A tyrosine on a β-strand was the most distinctive residue of the target site, offering a binder both an aromatic ring to lean on and a backbone to pair with. Around it lay hydrophobic side chains, several acidic residues and a lysine. The target was the (S)-ureidoglycine aminohydrolase cupin domain-containing protein of Aspergillus flavus, and the binder was a 126-residue nanobody. All structures and outcomes described here were computed, and no affinity was measured.

Target sequence: MSVGFSHHANADKDNAEKPISCDFFRLEKGSPLVHTYMCDEMKIITKGEFQISDETGQTVSAKPGDVFYFPRGTKATYTTESYGVGFYVWLFHSRRSDEC

Starting nanobody sequence: QVQLQESGGGLVQAGGSLRLSCAASGGTFSRGAMAWFRQAPGKAREFAAGINWYLGYTDYEDSVKGRFTISRDNAKNTMYLQMNSLKPEDTAVYYCAANPGLFLLNLDDESKYNYWGKGTQVTVSS

Here is the predicted structure of the unmutated complex.
């Protein structure tokens, strides 16, 4: 239930140093989700909608099928007027969750 | 404050080449997406080519693949479209478009672009 990192799947059996990992996340209408990317991440929006902004102040309206790459160090803010679901993938060092 | 200025359009015979430029100012484009859209007389505006600035990832409309090449010059903050083997059906106003913010990979979605140039006319004669 943590807002931080959770691992629904990773491939540490096949690559223990930097397993590929993935998860889904869901955001309901409410307070913005502010996230700083600790790892390079690919993301696709699968349901609902988001407004996604970065530290430059630019905002993108995101809908299902939209694909993003977030380099490590990016700070993004997510809002939604209803709900949104994304699927995301990253490489993750299994023994040091704060290091990619 | 982001401003886009197209140049390089003109009249050319079929089989010829043109190079379009889009100079961007008033913003940071190192992370964004940029694209060329075109609108032929009496037609809807359509995607021609796009580039994710950070990754250098490019995409093209099927009708221009192999003939058009999109590129960038980070030092000049300028995007280019090299158009070779031009055909009369390439006749259109070509618009430069940009989303300087997030690292979007869906380059062909017109609704994602916040900034637009005024367009440059390309006319390809028989």

Residues are numbered sequentially along each chain, with no antibody numbering scheme. In the starting model, the binder's CDR3 ran alongside the target's strand, with backbone hydrogen bonds from F103 to that tyrosine, Y69, and from L105 to V67. Further along CDR3, D109 and K112 formed salt bridges with the target's K63 and D66, respectively. Y54 and L55 of CDR2 rested against Y69, and R31 of CDR1 paired with the target's E55. Each round made one mutation in the working design, the best nanobody up to that point, and was judged against it.

## Round 1: N106->Y

The mutation N106->Y in CDR3 lowered predicted affinity. The asparagine had hydrogen-bonded to the backbone of the target's G65 and V67 while lying against D66. The tyrosine variant could not be placed reliably on the target, so its contacts were unknown. A long aromatic side chain probably could not reproduce bonds made by a short amide so close to the target's main chain.

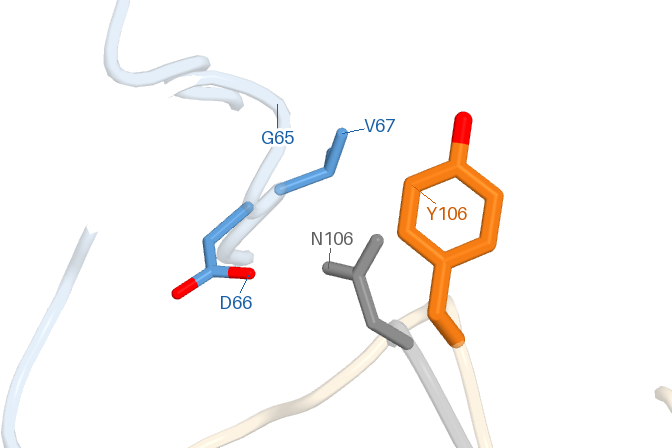
N106->Y beside the target's G65, D66 and V67, with the old side chain in gray, the new one in orange and target residues in blue. These views use one predicted model apiece and draw its polar contacts as dashes; the text counts only contacts that most of the models share.

## Round 2: K112->R

With K112->R, also in CDR3, predicted affinity fell. Arginine kept the lysine's salt bridge to the target's D66 and its hydrogen bond to the backbone of S61. However, it gave up the contact with V60 and pressed against K63, a positive charge that had already been close. The broader guanidinium group seemed to fit less well between these neighbours, so positive charge alone was not enough.

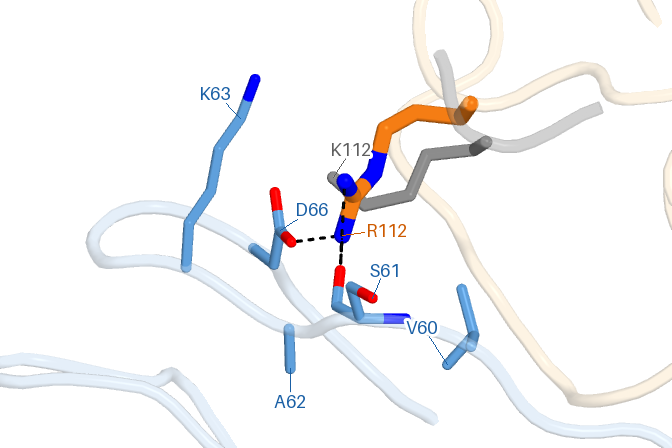
K112->R with the target's V60, S61, K63 and D66.

## Round 3: K112->Q

Replacing the same lysine with glutamine, K112->Q, made predicted affinity fall sharply. No dependable model of the complex emerged. A neutral amide could not form the salt bridge with the target's D66, and any relief from repulsion by K63 apparently did not compensate. Together with the arginine result, this suggested that the position needed both the charge and the slender shape of lysine.

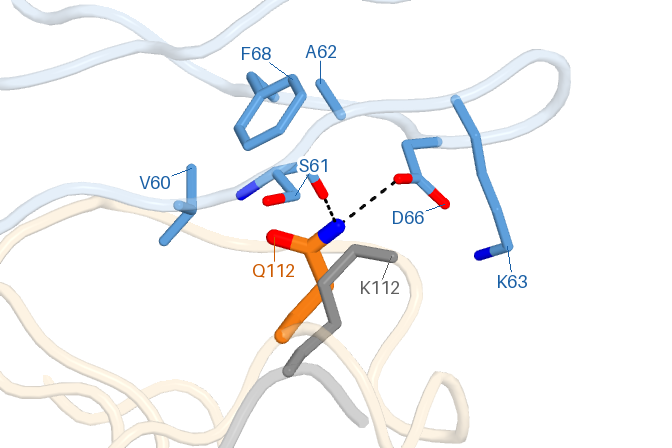
K112->Q among the target's V60, S61, K63, D66 and F68.

## Round 4: G101->D

G101->D in CDR3 brought a large fall in predicted affinity. The glycine had only grazed the target's D54 and Q58, and the variant had no trustworthy bound arrangement. Aspartate would have added bulk and a negative charge near D54. It may also have restricted the loop, since glycine allows backbone angles that other residues adopt poorly.

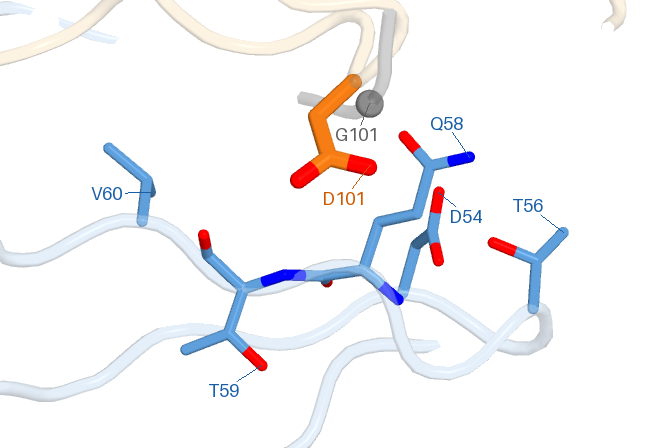
G101->D near the target's D54, T56 and Q58.

## Round 5: L55->Y

In CDR2, L55->Y caused predicted affinity to fall. The leucine had sat against the ring of the target's Y69, whereas the position of the tyrosine variant remained uncertain. A longer, more rigid side chain may have been hard to accommodate where the binder's Y54 and F103 already met the same ring, although no reliable contacts were available to confirm this.

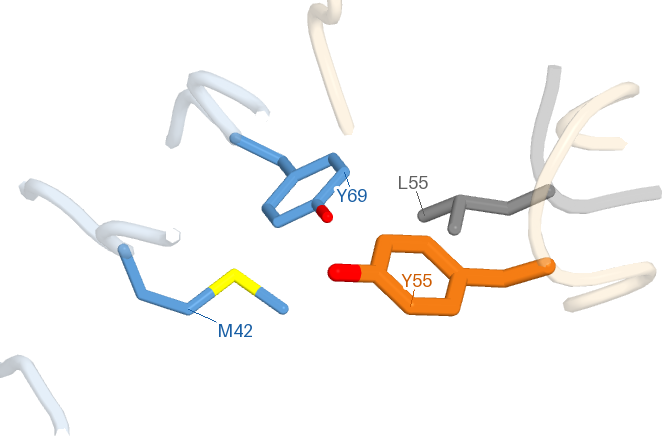
L55->Y next to the target's M42 and Y69.

## Round 6: Y54->W

Predicted affinity fell with the neighbouring CDR2 mutation, Y54->W. Tryptophan lay against the target's Y69 and P71 just as tyrosine had, and the binder's Y115 gained a hydrogen bond to the target's Q58. These contacts did not account for the loss, though they showed that the larger ring had found no new partner.

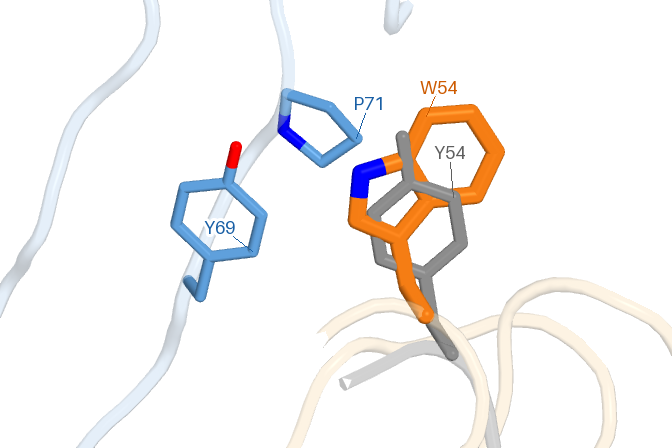
Y54->W against the target's Y69 and P71.

## Round 7: G101->Y

When G101->Y was tried in CDR3, predicted affinity fell steeply. The glycine's light touch on the target's D54 and Q58 gave way to a complex that could not be modelled with confidence. Because an acidic and a neutral aromatic replacement had both been so costly, lack of room or a need for glycine's flexibility was a likelier common cause than charge. A residue with little contact was not necessarily free to change.

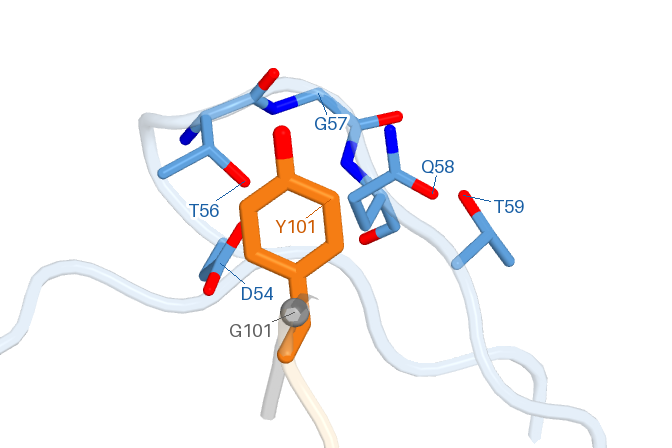
G101->Y, with the variant laid onto the earlier design's pose, near the target's D54, T56 and Q58.

## Round 8: D109->P

The CDR3 mutation D109->P produced a fall in predicted affinity. Aspartate had formed a salt bridge with the target's K63, despite lying near the like-charged D66, while proline merely brushed D66. Elsewhere, the binder's L105 gained contacts with the target's F68 and Y69, N106 gained a hydrogen bond to D66, and K112 was no longer close to K63. The lost salt bridge plausibly outweighed these gains, although proline's constraint on the backbone could also have contributed.

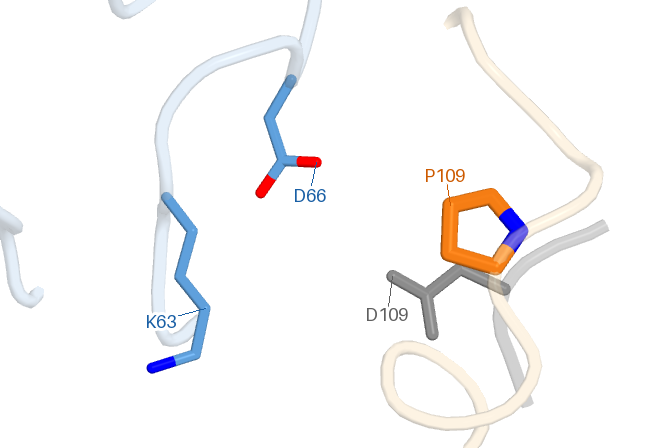
D109->P beside the target's K63 and D66.

## Round 9: N106->I

After N106->I, predicted affinity fell. Isoleucine rested on the target's V67, and the binder's L105 picked up a contact with F68, but the hydrogen bonds from position 106 to the backbone of G65 and V67 disappeared. Exposed main-chain groups need polar partners, and hydrophobic contact appeared to be a poor substitute here.

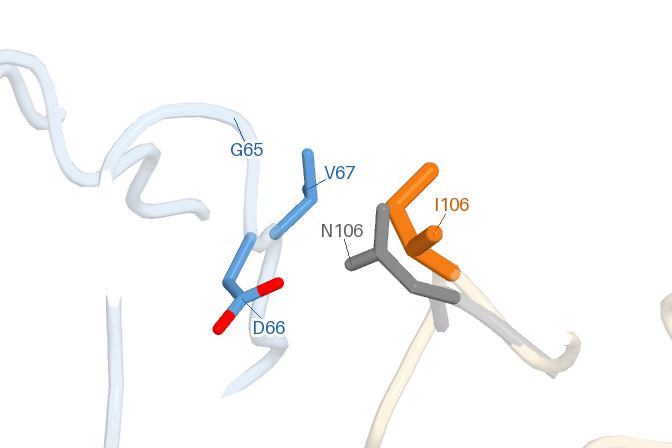
N106->I with the target's G65, D66 and V67.

## Round 10: F103->M

F103->M, in the strand-pairing stretch of CDR3, left predicted affinity essentially unchanged. Methionine preserved the backbone hydrogen bond to the target's Y69 and the side-chain contacts with Y69 and P71, while the binder's L102 lost touch with the target's I52. An aromatic ring therefore seemed dispensable at this position. With no gain, the starting sequence remained the working design.

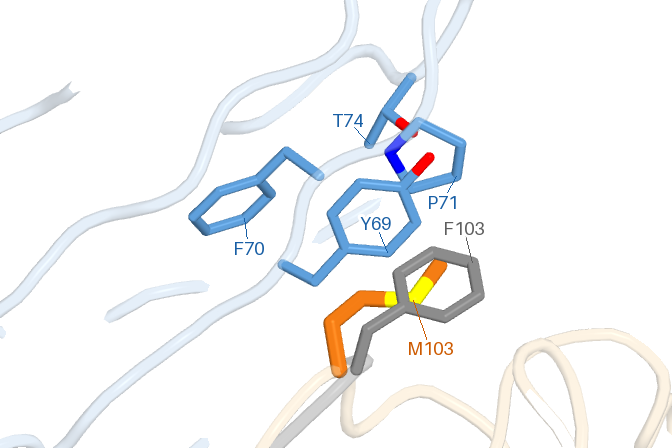
F103->M beside the target's Y69, F70, P71 and T74.

## Round 11: N106->W

With N106->W, the result was a fall in predicted affinity. As with tyrosine, no convincing complex was obtained, and the indole was unlikely to replace asparagine's bonds to the backbone of the target's G65 and V67. Both aromatic residues and the aliphatic isoleucine had now fared worse, consistent with a need for a compact polar side chain.

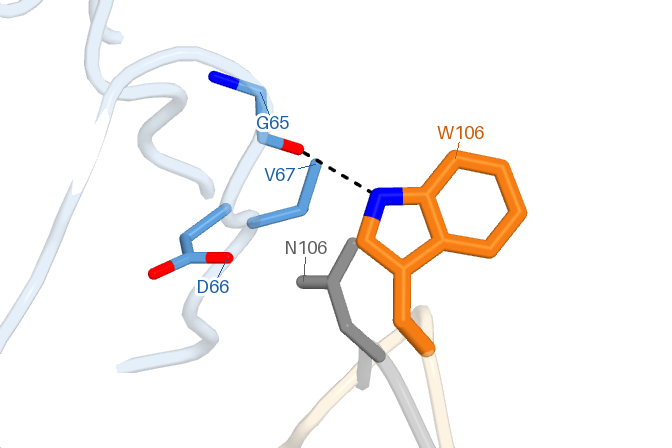
N106->W near the target's G65, D66 and V67.

## Round 12: F103->V

For F103->V, predicted affinity rose. Valine kept the backbone hydrogen bond and the side-chain contact with the target's Y69 but no longer reached P71. The binder's R31 gained a hydrogen bond to the target's T74, and L105 came into contact with F68. Valine branches at its β-carbon and favors extended backbones, so it may have supported the strand pairing while letting its neighbours settle closer. This variant became the working design.

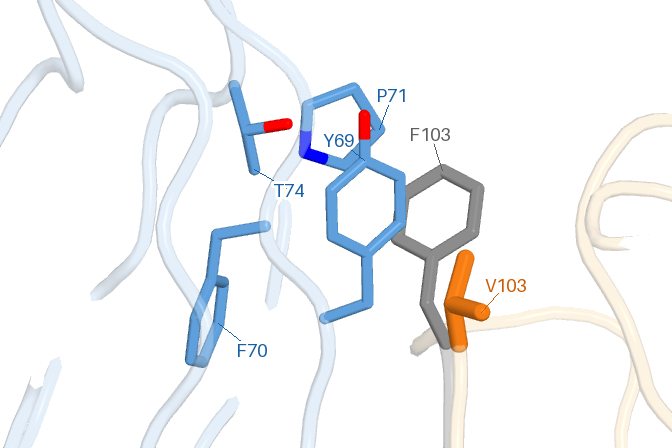
F103->V with the target's Y69, F70, P71 and T74.

## Round 13: V103->L

Lengthening that side chain through V103->L led to a marked fall in predicted affinity. Leucine retained the interactions with the target's Y69 and reached P71, but the binder's Y54 lost its own contact with P71, and R31 lost its bond to T74. Phenylalanine, methionine and leucine all extended to P71 and all fared worse than valine, suggesting that a short, β-branched residue fitted best. The contacts did not fully explain the size of this loss, and valine was kept.

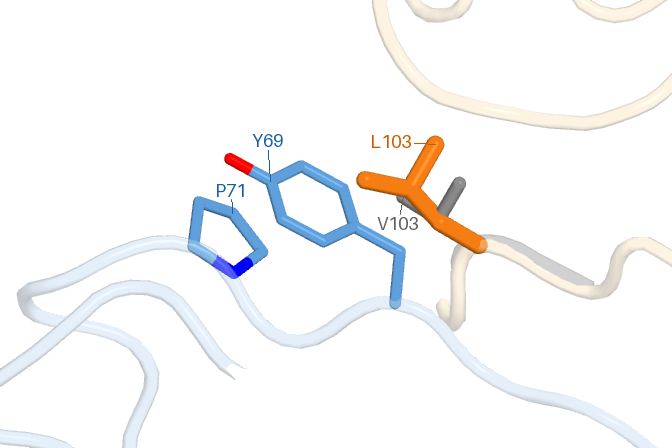
V103->L against the target's Y69 and P71.

## Round 14: L104->F

At the next CDR3 position, L104->F raised predicted affinity. Both side chains lay against the target's F68, but phenylalanine offered a broader, aromatic surface to that ring. The binder's L102 and L105 lost their contacts with F68, while N114 gained a hydrogen bond to the target's Q58. Better ring-to-ring contact was a plausible cause, though it could not be separated from these shifts. F104 joined V103 in the working design.

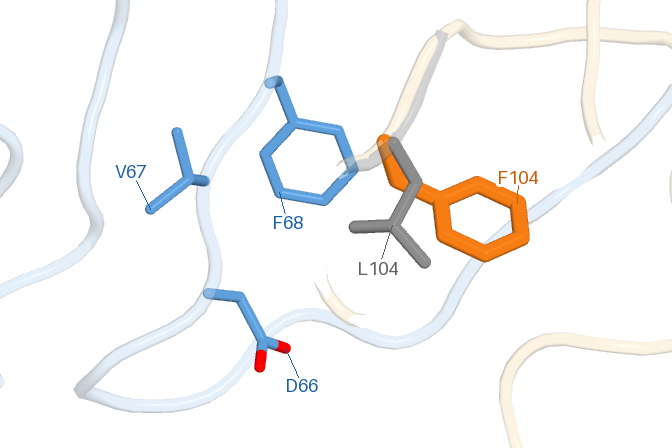
L104->F beside the target's D66, V67 and F68.

## Round 15: L102->I

Predicted affinity rose when L102->I was made in CDR3. In the working design, leucine had touched the target's I52, D54, V60 and F70. Isoleucine kept D54 and V60 but exchanged the others for Q58, T59 and F68. The binder's N114 also gained a hydrogen bond to the backbone of T59, while Y115 lost one to Q58. Since the two side chains are the same size, the gain probably came from shape, with β-branching seating the loop better along the target's Q58–V60 strand. I102 was carried forward.

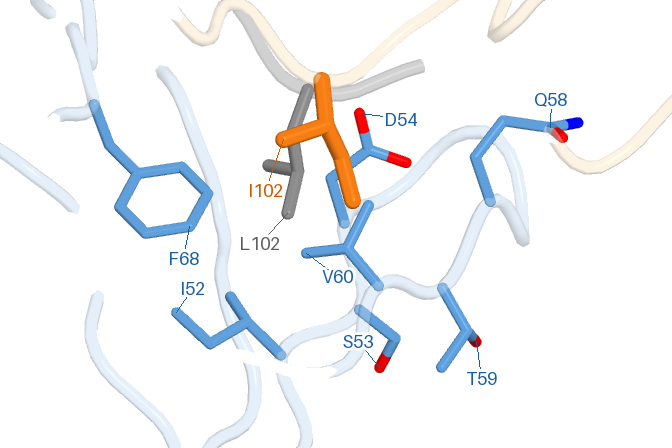
L102->I among the target's I52, D54, Q58, T59, V60 and F68.

## Round 16: N114->K

N114->K, late in CDR3, made no appreciable difference to predicted affinity. Asparagine had hydrogen-bonded to the target's Q58 and the backbone of T59, whereas lysine scarcely met either. The binder's I102 shifted from Q58 and T59 toward I52 and F70, Y115 regained its bond to Q58, and R31 lost its salt bridge with E55. The gains and losses may have balanced, implying that the asparagine's bonds were replaceable. The working design kept N114.

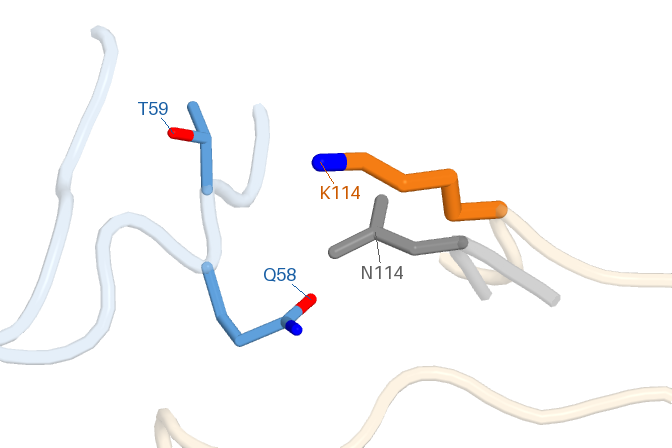
N114->K next to the target's Q58 and T59.

## Round 17: D109->N

Under the mutation D109->N, predicted affinity fell. Asparagine is close to aspartate in size but uncharged, and it lost the salt bridge to the target's K63, making only faint contact with D66. The binder's K112 was again no longer near K63. Since asparagine lacks proline's backbone constraint, the two results together pointed to the negative charge as the useful feature. D109 was retained.

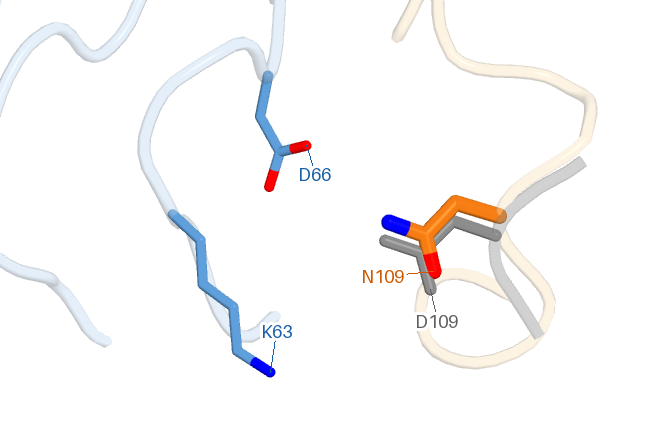
D109->N with the target's K63 and D66.

## The final design and what the target favored

The best design was the one from round 15, combining L102->I, F103->V and L104->F. Its predicted affinity was far higher than that of the starting nanobody, and its interface was modelled with confidence.

Final nanobody sequence: QVQLQESGGGLVQAGGSLRLSCAASGGTFSRGAMAWFRQAPGKAREFAAGINWYLGYTDYEDSVKGRFTISRDNAKNTMYLQMNSLKPEDTAVYYCAANPGIVFLNLDDESKYNYWGKGTQVTVSS

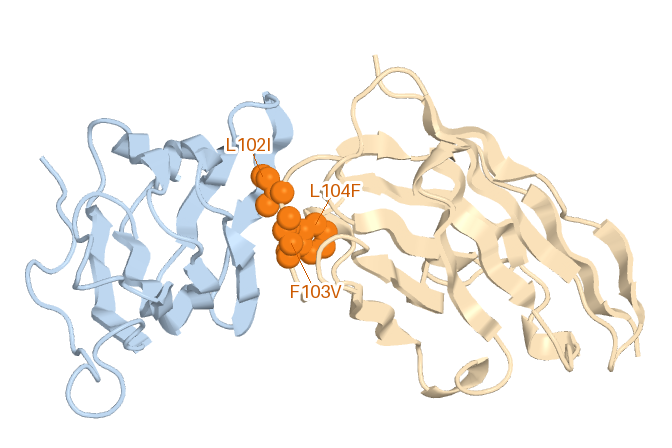
The whole final complex, with the target in pale blue, the binder in pale orange and the side chains that differ from the start as orange spheres.

The predictions favored a binder whose CDR3 paired with the target's strand, through backbone bonds from position 103 to Y69 and from L105 to V67. Along this stretch they preferred β-branched isoleucine at 102 against the target's Q58–V60, a short valine at 103 on Y69, and an aromatic ring at 104 on F68. On either side, they favored glycine at 101 and a compact amide at 106 to satisfy the backbone of the target's G65 and V67. The target's K63 and D66 were best matched by aspartate at 109 and lysine at 112, while position 114 was more forgiving.

The changes to avoid, by the same predictions, were adding a side chain at 101, lengthening the one at 103, placing bulky or hydrophobic residues at 106, neutralizing 109 or 112, substituting arginine at 112, and enlarging the binder's Y54 or L55 where they met the target's Y69.